Biochemist: A lone tyrosine stands out at this site, on a loop right beside a cysteine. What protein does it belong to, and what is the binder?

Structural biologist: The target is a bacterial 4Fe-4S ferredoxin-type domain-containing protein, and the binder is a nanobody. Every structure and outcome here is computed, with the score taken at the predicted interface, and nothing is measured.

Biochemist: Here is the target: MSRIVINKDKCKACYLCINECPKKLLKISEATNKLGVHVVEFDDPNHECLGCAMCALRCPDLAITEVYKG

And the starting nanobody, numbered straight along its chain: DVQLVESGGGLVQPGGSLRLSCAYSGSSGSILLGDWYRQAPGKERELVAGILRSYKTGADSTNYADSVKGRFTISRDSAKNTVYLQMNSLKPEDTAVYYCNAIINSYGYYPDYWGQGTQVTVSS

Each design is compared with the parent, the best one so far. What does L32Y do in the nanobody's CDR1?

Structural biologist: Computed binding goes up. The leucine rests against I28, on a target strand. Tyrosine keeps that contact and adds a hydrogen bond to the I28 backbone, which plausibly outweighs the framework contacts lost with target T32, G36 and V37. This becomes the parent.

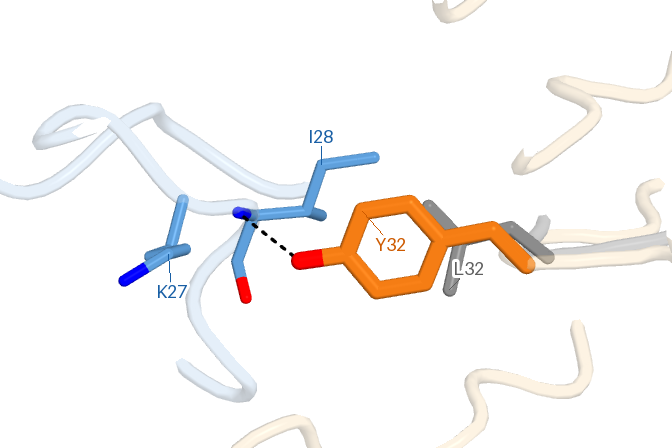
L32Y beside target K27 and I28, with the old side chain gray, the new one orange and target residues blue. Here and below, any dashes link polar atoms that lie close in one sampled model; some don't hold up in repeat predictions, and the text doesn't count them.

Biochemist: What about N105D/Y110V, both in CDR3?

Structural biologist: The pair is superior by the score and is carried forward. Position 105 has no steady contact with either residue. Valine at 110 does what tyrosine did, lying against the target's helical I18 while its backbone hydrogen-bonds to N19. Binder L33 loses touch with target I28. The contacts don't explain the gain, and neither substitution can be credited alone.

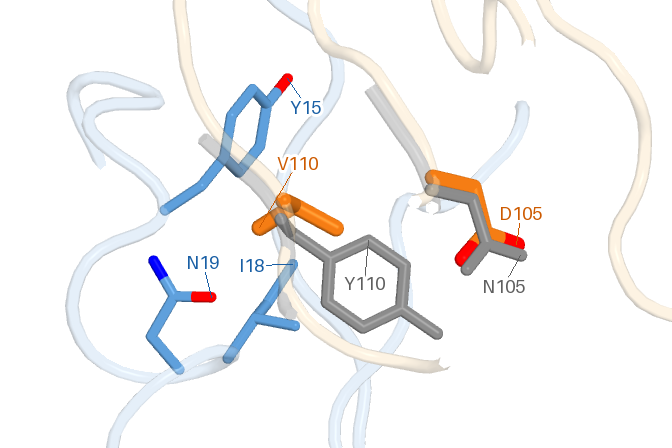
N105D/Y110V with target Y15, I18 and N19.

Biochemist: And L52R/S54H, in CDR2?

Structural biologist: Computed binding drops sharply, and the nanobody can no longer be placed reliably. In the parent, L52 nestles among target I28, E30 and H38, and S54 hydrogen-bonds to E30. Arginine might seem a partner for that glutamate, but it could be too long and polar for the leucine's seat. Histidine may also be responsible.

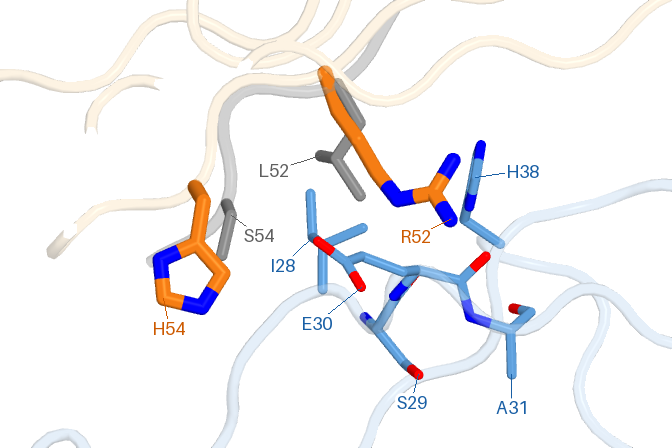
L52R/S54H laid onto the parent's pose, with target I28, E30 and H38.

Biochemist: How does Y109L fare in CDR3?

Structural biologist: It is inferior by the score, so tyrosine stays. Both side chains lean on target N19, leaving no lost contact to blame. Perhaps the short, branched leucine fits that helix surface less well.

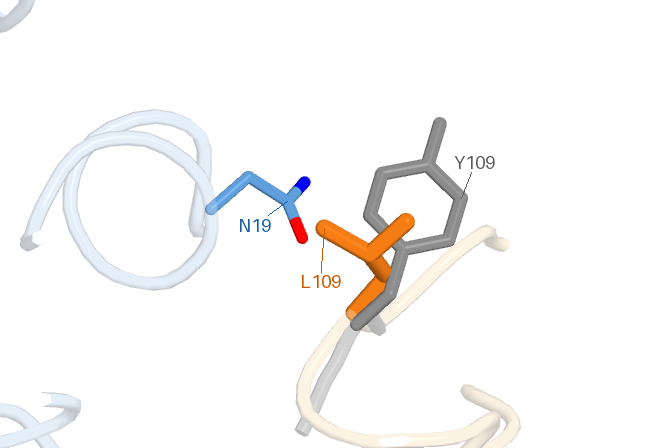
Y109L beside target N19.

Biochemist: What happens with Y55W/G108L, in CDR2 and CDR3?

Structural biologist: Computed binding goes down steeply, with no trustworthy pose. The parent's Y55 lies against target K27, E41 and D43 and hydrogen-bonds to E41, while G108 only grazes I18, N19 and K24. Tryptophan lacks tyrosine's hydroxyl, and leucine adds bulk to a flexible spot in the loop. Either could do the damage.

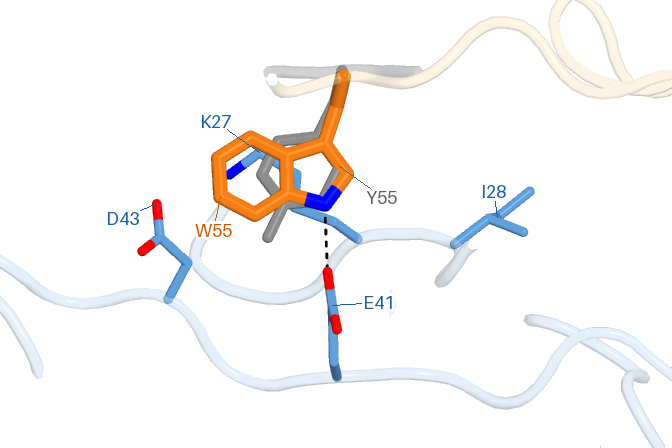
Y55W with target K27, I28, E41 and D43.

Biochemist: And G108V by itself?

Structural biologist: Computed binding goes down, and glycine is retained. The valine's backbone does hydrogen-bond to target K24, and binder S54 settles against E30, but binder L33 loses target H38. A branched residue may restrict the loop enough to shift the fit elsewhere.

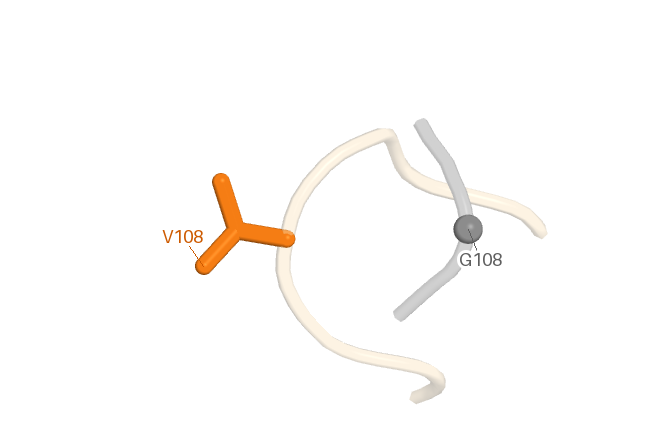
G108V with the parent laid onto the new pose and no target residue close enough to draw.

Biochemist: What does Y32H/G108Q give?

Structural biologist: A design far inferior by the score, whose placement is uncertain. Histidine is shorter than tyrosine and may not reach the target's I28 backbone, while glutamine replaces the glycine that valine also failed to improve on. Their effects can't be separated.

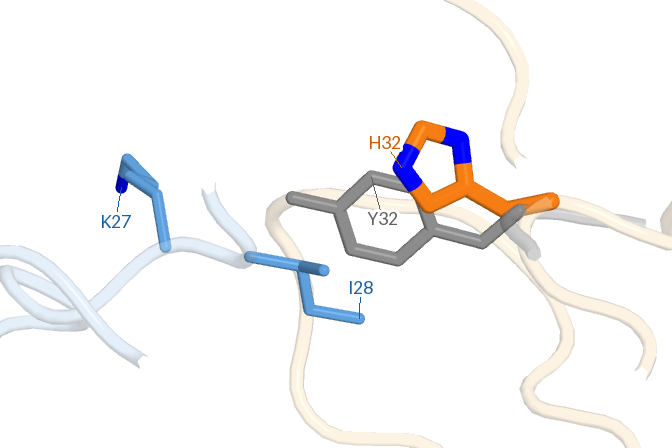
Y32H beside target K27 and I28.

Biochemist: What about Y55N alone?

Structural biologist: Computed binding falls a long way, and no dependable pose emerges. Asparagine can form hydrogen bonds, but it probably cannot span target K27, E41 and D43 as the ring does. The parent stands.

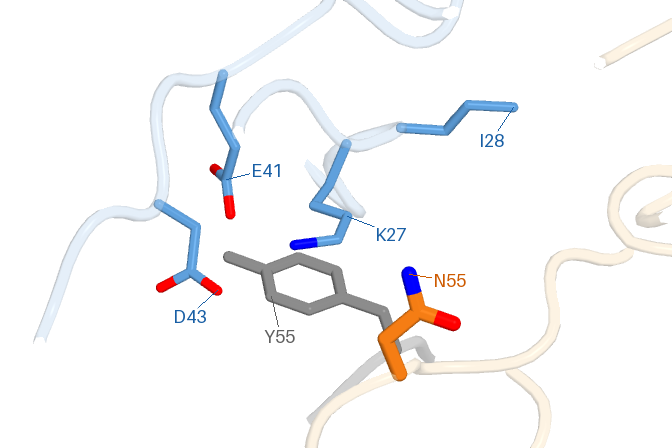
Y55N laid onto the parent's pose, with target K27, I28, E41 and D43.

Biochemist: How about S54L/D112A, in CDR2 and CDR3?

Structural biologist: Computed binding goes up, making this the new parent. Leucine trades the serine's hydrogen bond to target E30 for packing against it, and the binder's framework S61 now supplies a hydrogen bond to E30. Glutamate has a hydrocarbon stem as well as a charged tip, so it can accept both. Position 112 has no steady contact before or after, though removing its charge may contribute too.

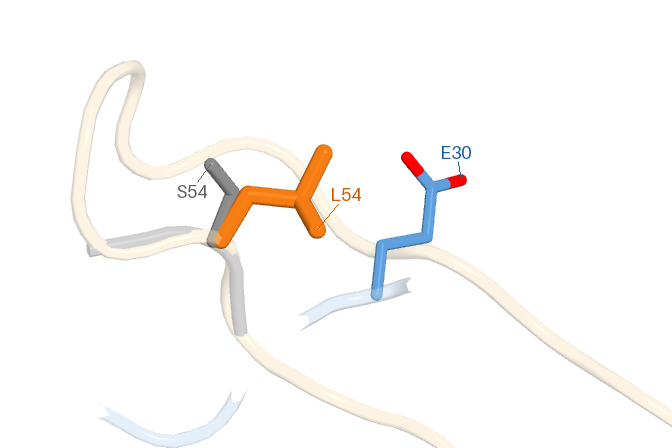
S54L beside target E30.

Biochemist: What does P111Q do in CDR3?

Structural biologist: It is superior by the score and is kept. Neither residue steadily touches the target, so the contacts offer no explanation. Releasing proline's backbone constraint might help the neighboring V110 settle.

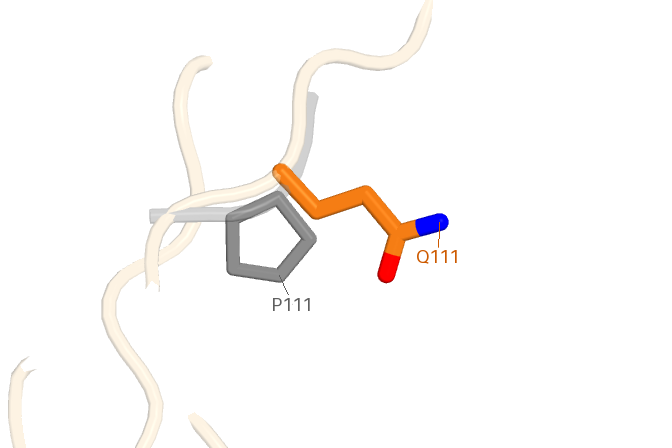
P111Q, with no target residue near enough to draw.

Biochemist: And Y109M?

Structural biologist: Computed binding is essentially unchanged, so the parent keeps tyrosine. Methionine rests on target N19 just as the ring does. An aromatic seems unnecessary here, and a long, flexible chain may adapt where leucine could not.

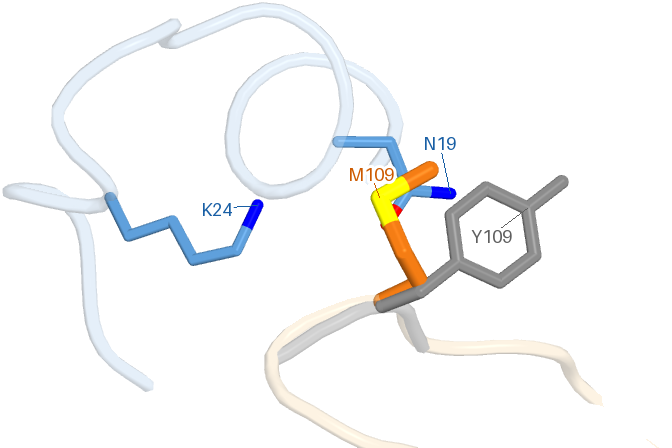
Y109M with target N19 and K24.

Biochemist: What comes of L33F/Y55D, in CDR1 and CDR2?

Structural biologist: It is far inferior by the score and has no reliable pose. The parent's L33 sits against target Y15 and H38, where phenylalanine could be crowded. Aspartate at 55 removes the ring and would bring negative charge toward target E41 and D43. Since Y55N alone is so costly, this says little about phenylalanine at 33.

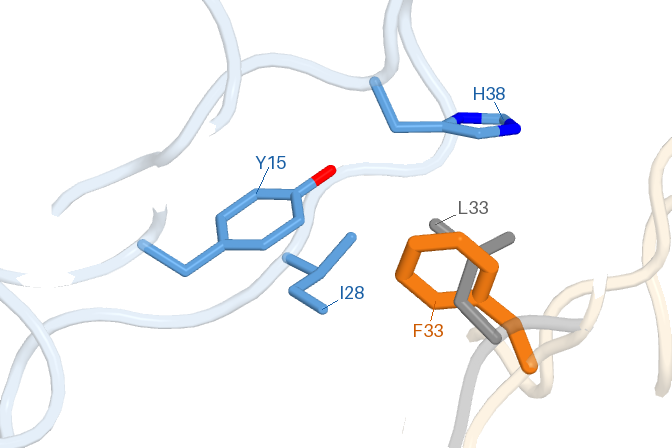
L33F laid onto the parent's pose, with target Y15, I28 and H38.

Biochemist: How does Y32R compare?

Structural biologist: Computed binding goes down, and Y32 stays. Arginine only brushes target I28, giving up the tyrosine's packing and backbone hydrogen bond. Binder Y55 takes up both roles at I28 but loses E41 and D43. The two tyrosines seem to work best with each covering its own patch.

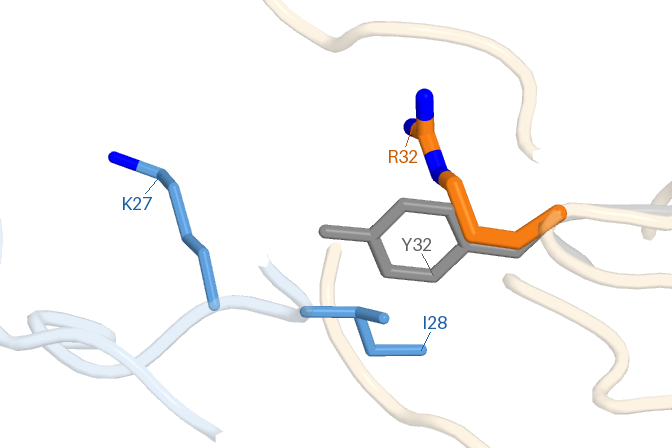
Y32R beside target K27 and I28.

Biochemist: What about I103D, in CDR3?

Structural biologist: Computed binding plunges, and the model finds no convincing placement. The parent's isoleucine fits against target Y15 and I28, a largely nonpolar surface. Aspartate would probably have to shed water there without gaining a partner for its charge.

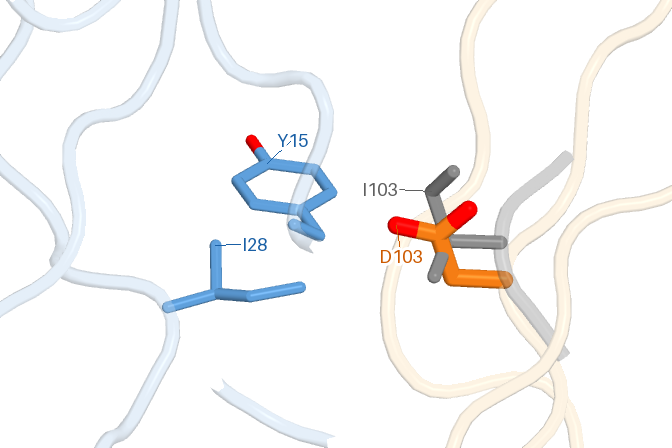
I103D with target Y15 and I28.

Biochemist: And Y55N on the present parent?

Structural biologist: Again it is far inferior by the score. This time there is a pose to inspect: asparagine scarcely reaches target K27, the contacts with E41 and D43 are gone, and binder L52 loses target H38. That supports the idea that the side chain is too short.

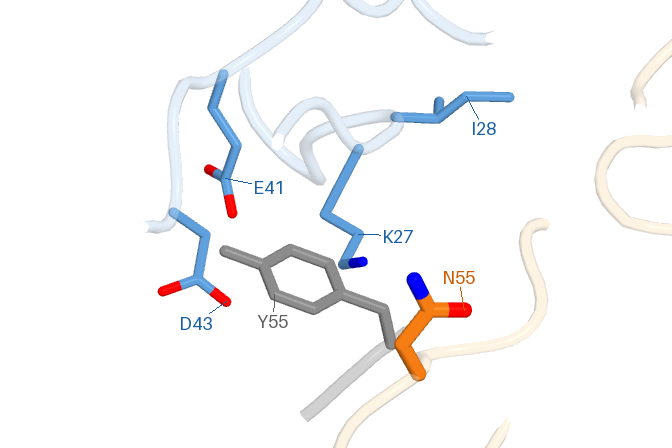
Y55N with target K27, I28, E41 and D43.

Biochemist: What does G34A do in CDR1?

Structural biologist: Computed binding goes up, and this becomes the parent. Neither glycine nor alanine makes a steady target contact. The methyl group might steady the backbone next to binder Y32 and L33, but that is conjecture.

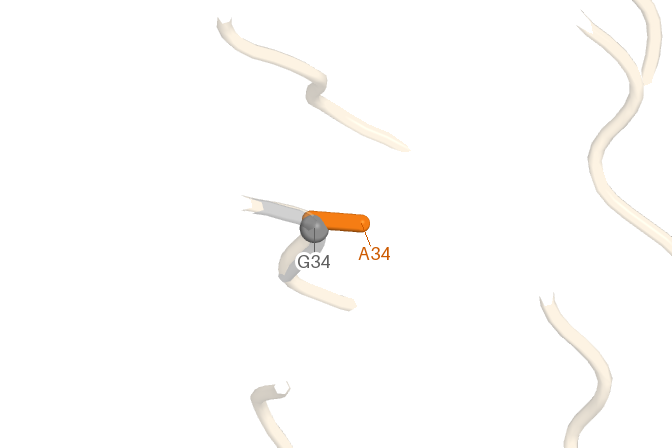
G34A, with no target residue within drawing range.

Biochemist: How does V110G turn out?

Structural biologist: Computed binding goes down heavily, and the pose becomes doubtful. Glycine could in principle keep the backbone hydrogen bond to target N19, but it has no side chain to lay on I18 and probably loosens the loop.

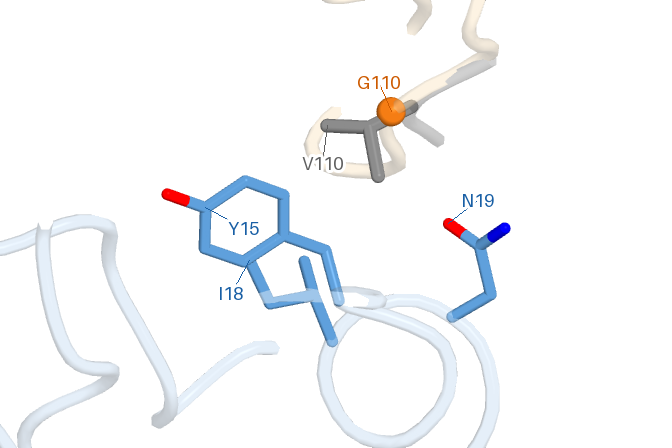
V110G laid onto the parent's pose, with target Y15, I18 and N19.

Biochemist: What about Y55L?

Structural biologist: That design is far inferior by the score. Leucine still lies against target K27, but loses D43 and both the packing and the hydrogen bond at E41. Nonpolar bulk alone appears insufficient, so tyrosine remains.

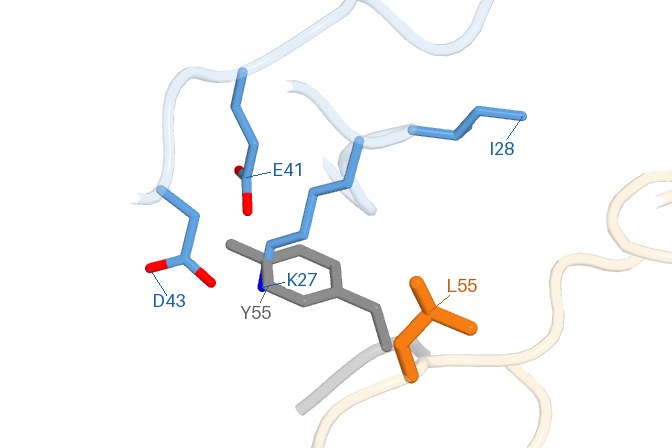
Y55L with target K27, I28, E41 and D43.

Biochemist: And V110N?

Structural biologist: Computed binding falls steeply. Asparagine hardly meets target I18, and the backbone hydrogen bond to N19 disappears. Tyrosine and valine both offer I18 a nonpolar face, which may be what holds the backbone in position.

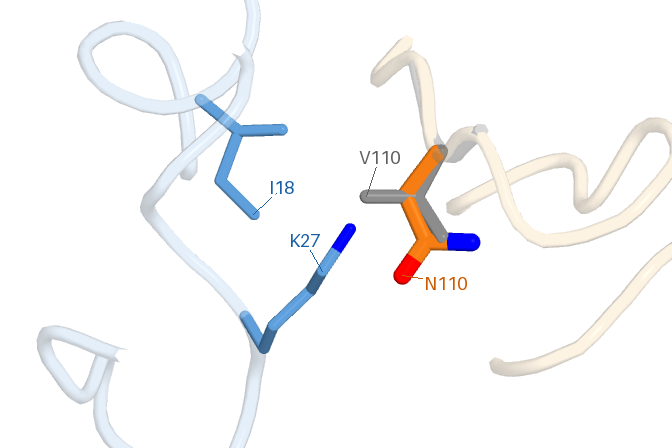
V110N with the parent laid onto the new pose, showing target I18 and K27.

Biochemist: Which design is best overall?

Structural biologist: The one carrying L32Y/G34A/S54L/N105D/Y110V/P111Q/D112A. It is far superior to the start by the score, and its interface is predicted with confidence.

Its sequence is: DVQLVESGGGLVQPGGSLRLSCAYSGSSGSIYLADWYRQAPGKERELVAGILRLYKTGADSTNYADSVKGRFTISRDSAKNTVYLQMNSLKPEDTAVYYCNAIIDSYGYVQAYWGQGTQVTVSS

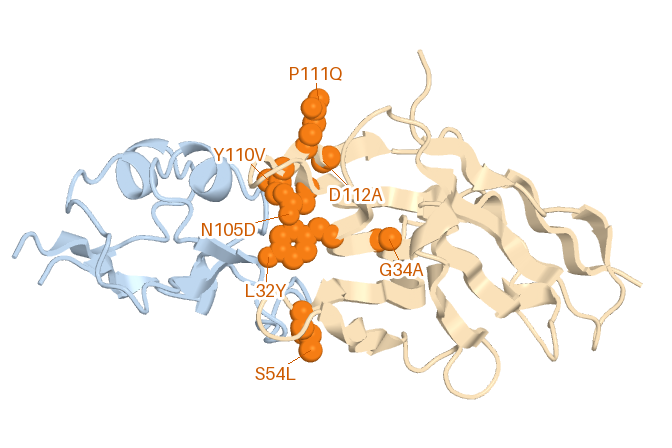
The whole final complex, with the target pale blue, the binder pale orange and side chains that differ from the start as orange spheres.

Biochemist: So what does this target want from a binder?

Structural biologist: The predictions favor nonpolar side chains around target Y15, I28 and H38, supplied by binder L33, L52 and I103. They favor tyrosine at 32, to cover I28 and bond to its backbone, and especially at 55, to span K27, E41 and D43 and bond to E41. Target E30 is well served by L54 packing and an S61 hydrogen bond. On the target's helix, I18 suits a nonpolar residue such as valine at 110, whose backbone bonds to N19, and position 109 takes tyrosine or methionine. Away from the contacts, A34 and Q111 are favored for reasons that remain unclear.

The predictions argue against shortening Y55, putting aspartate at 103 or arginine at 32, and using glycine or asparagine at 110. Leucine at 109 is also disfavored, and position 108 is safest left as glycine.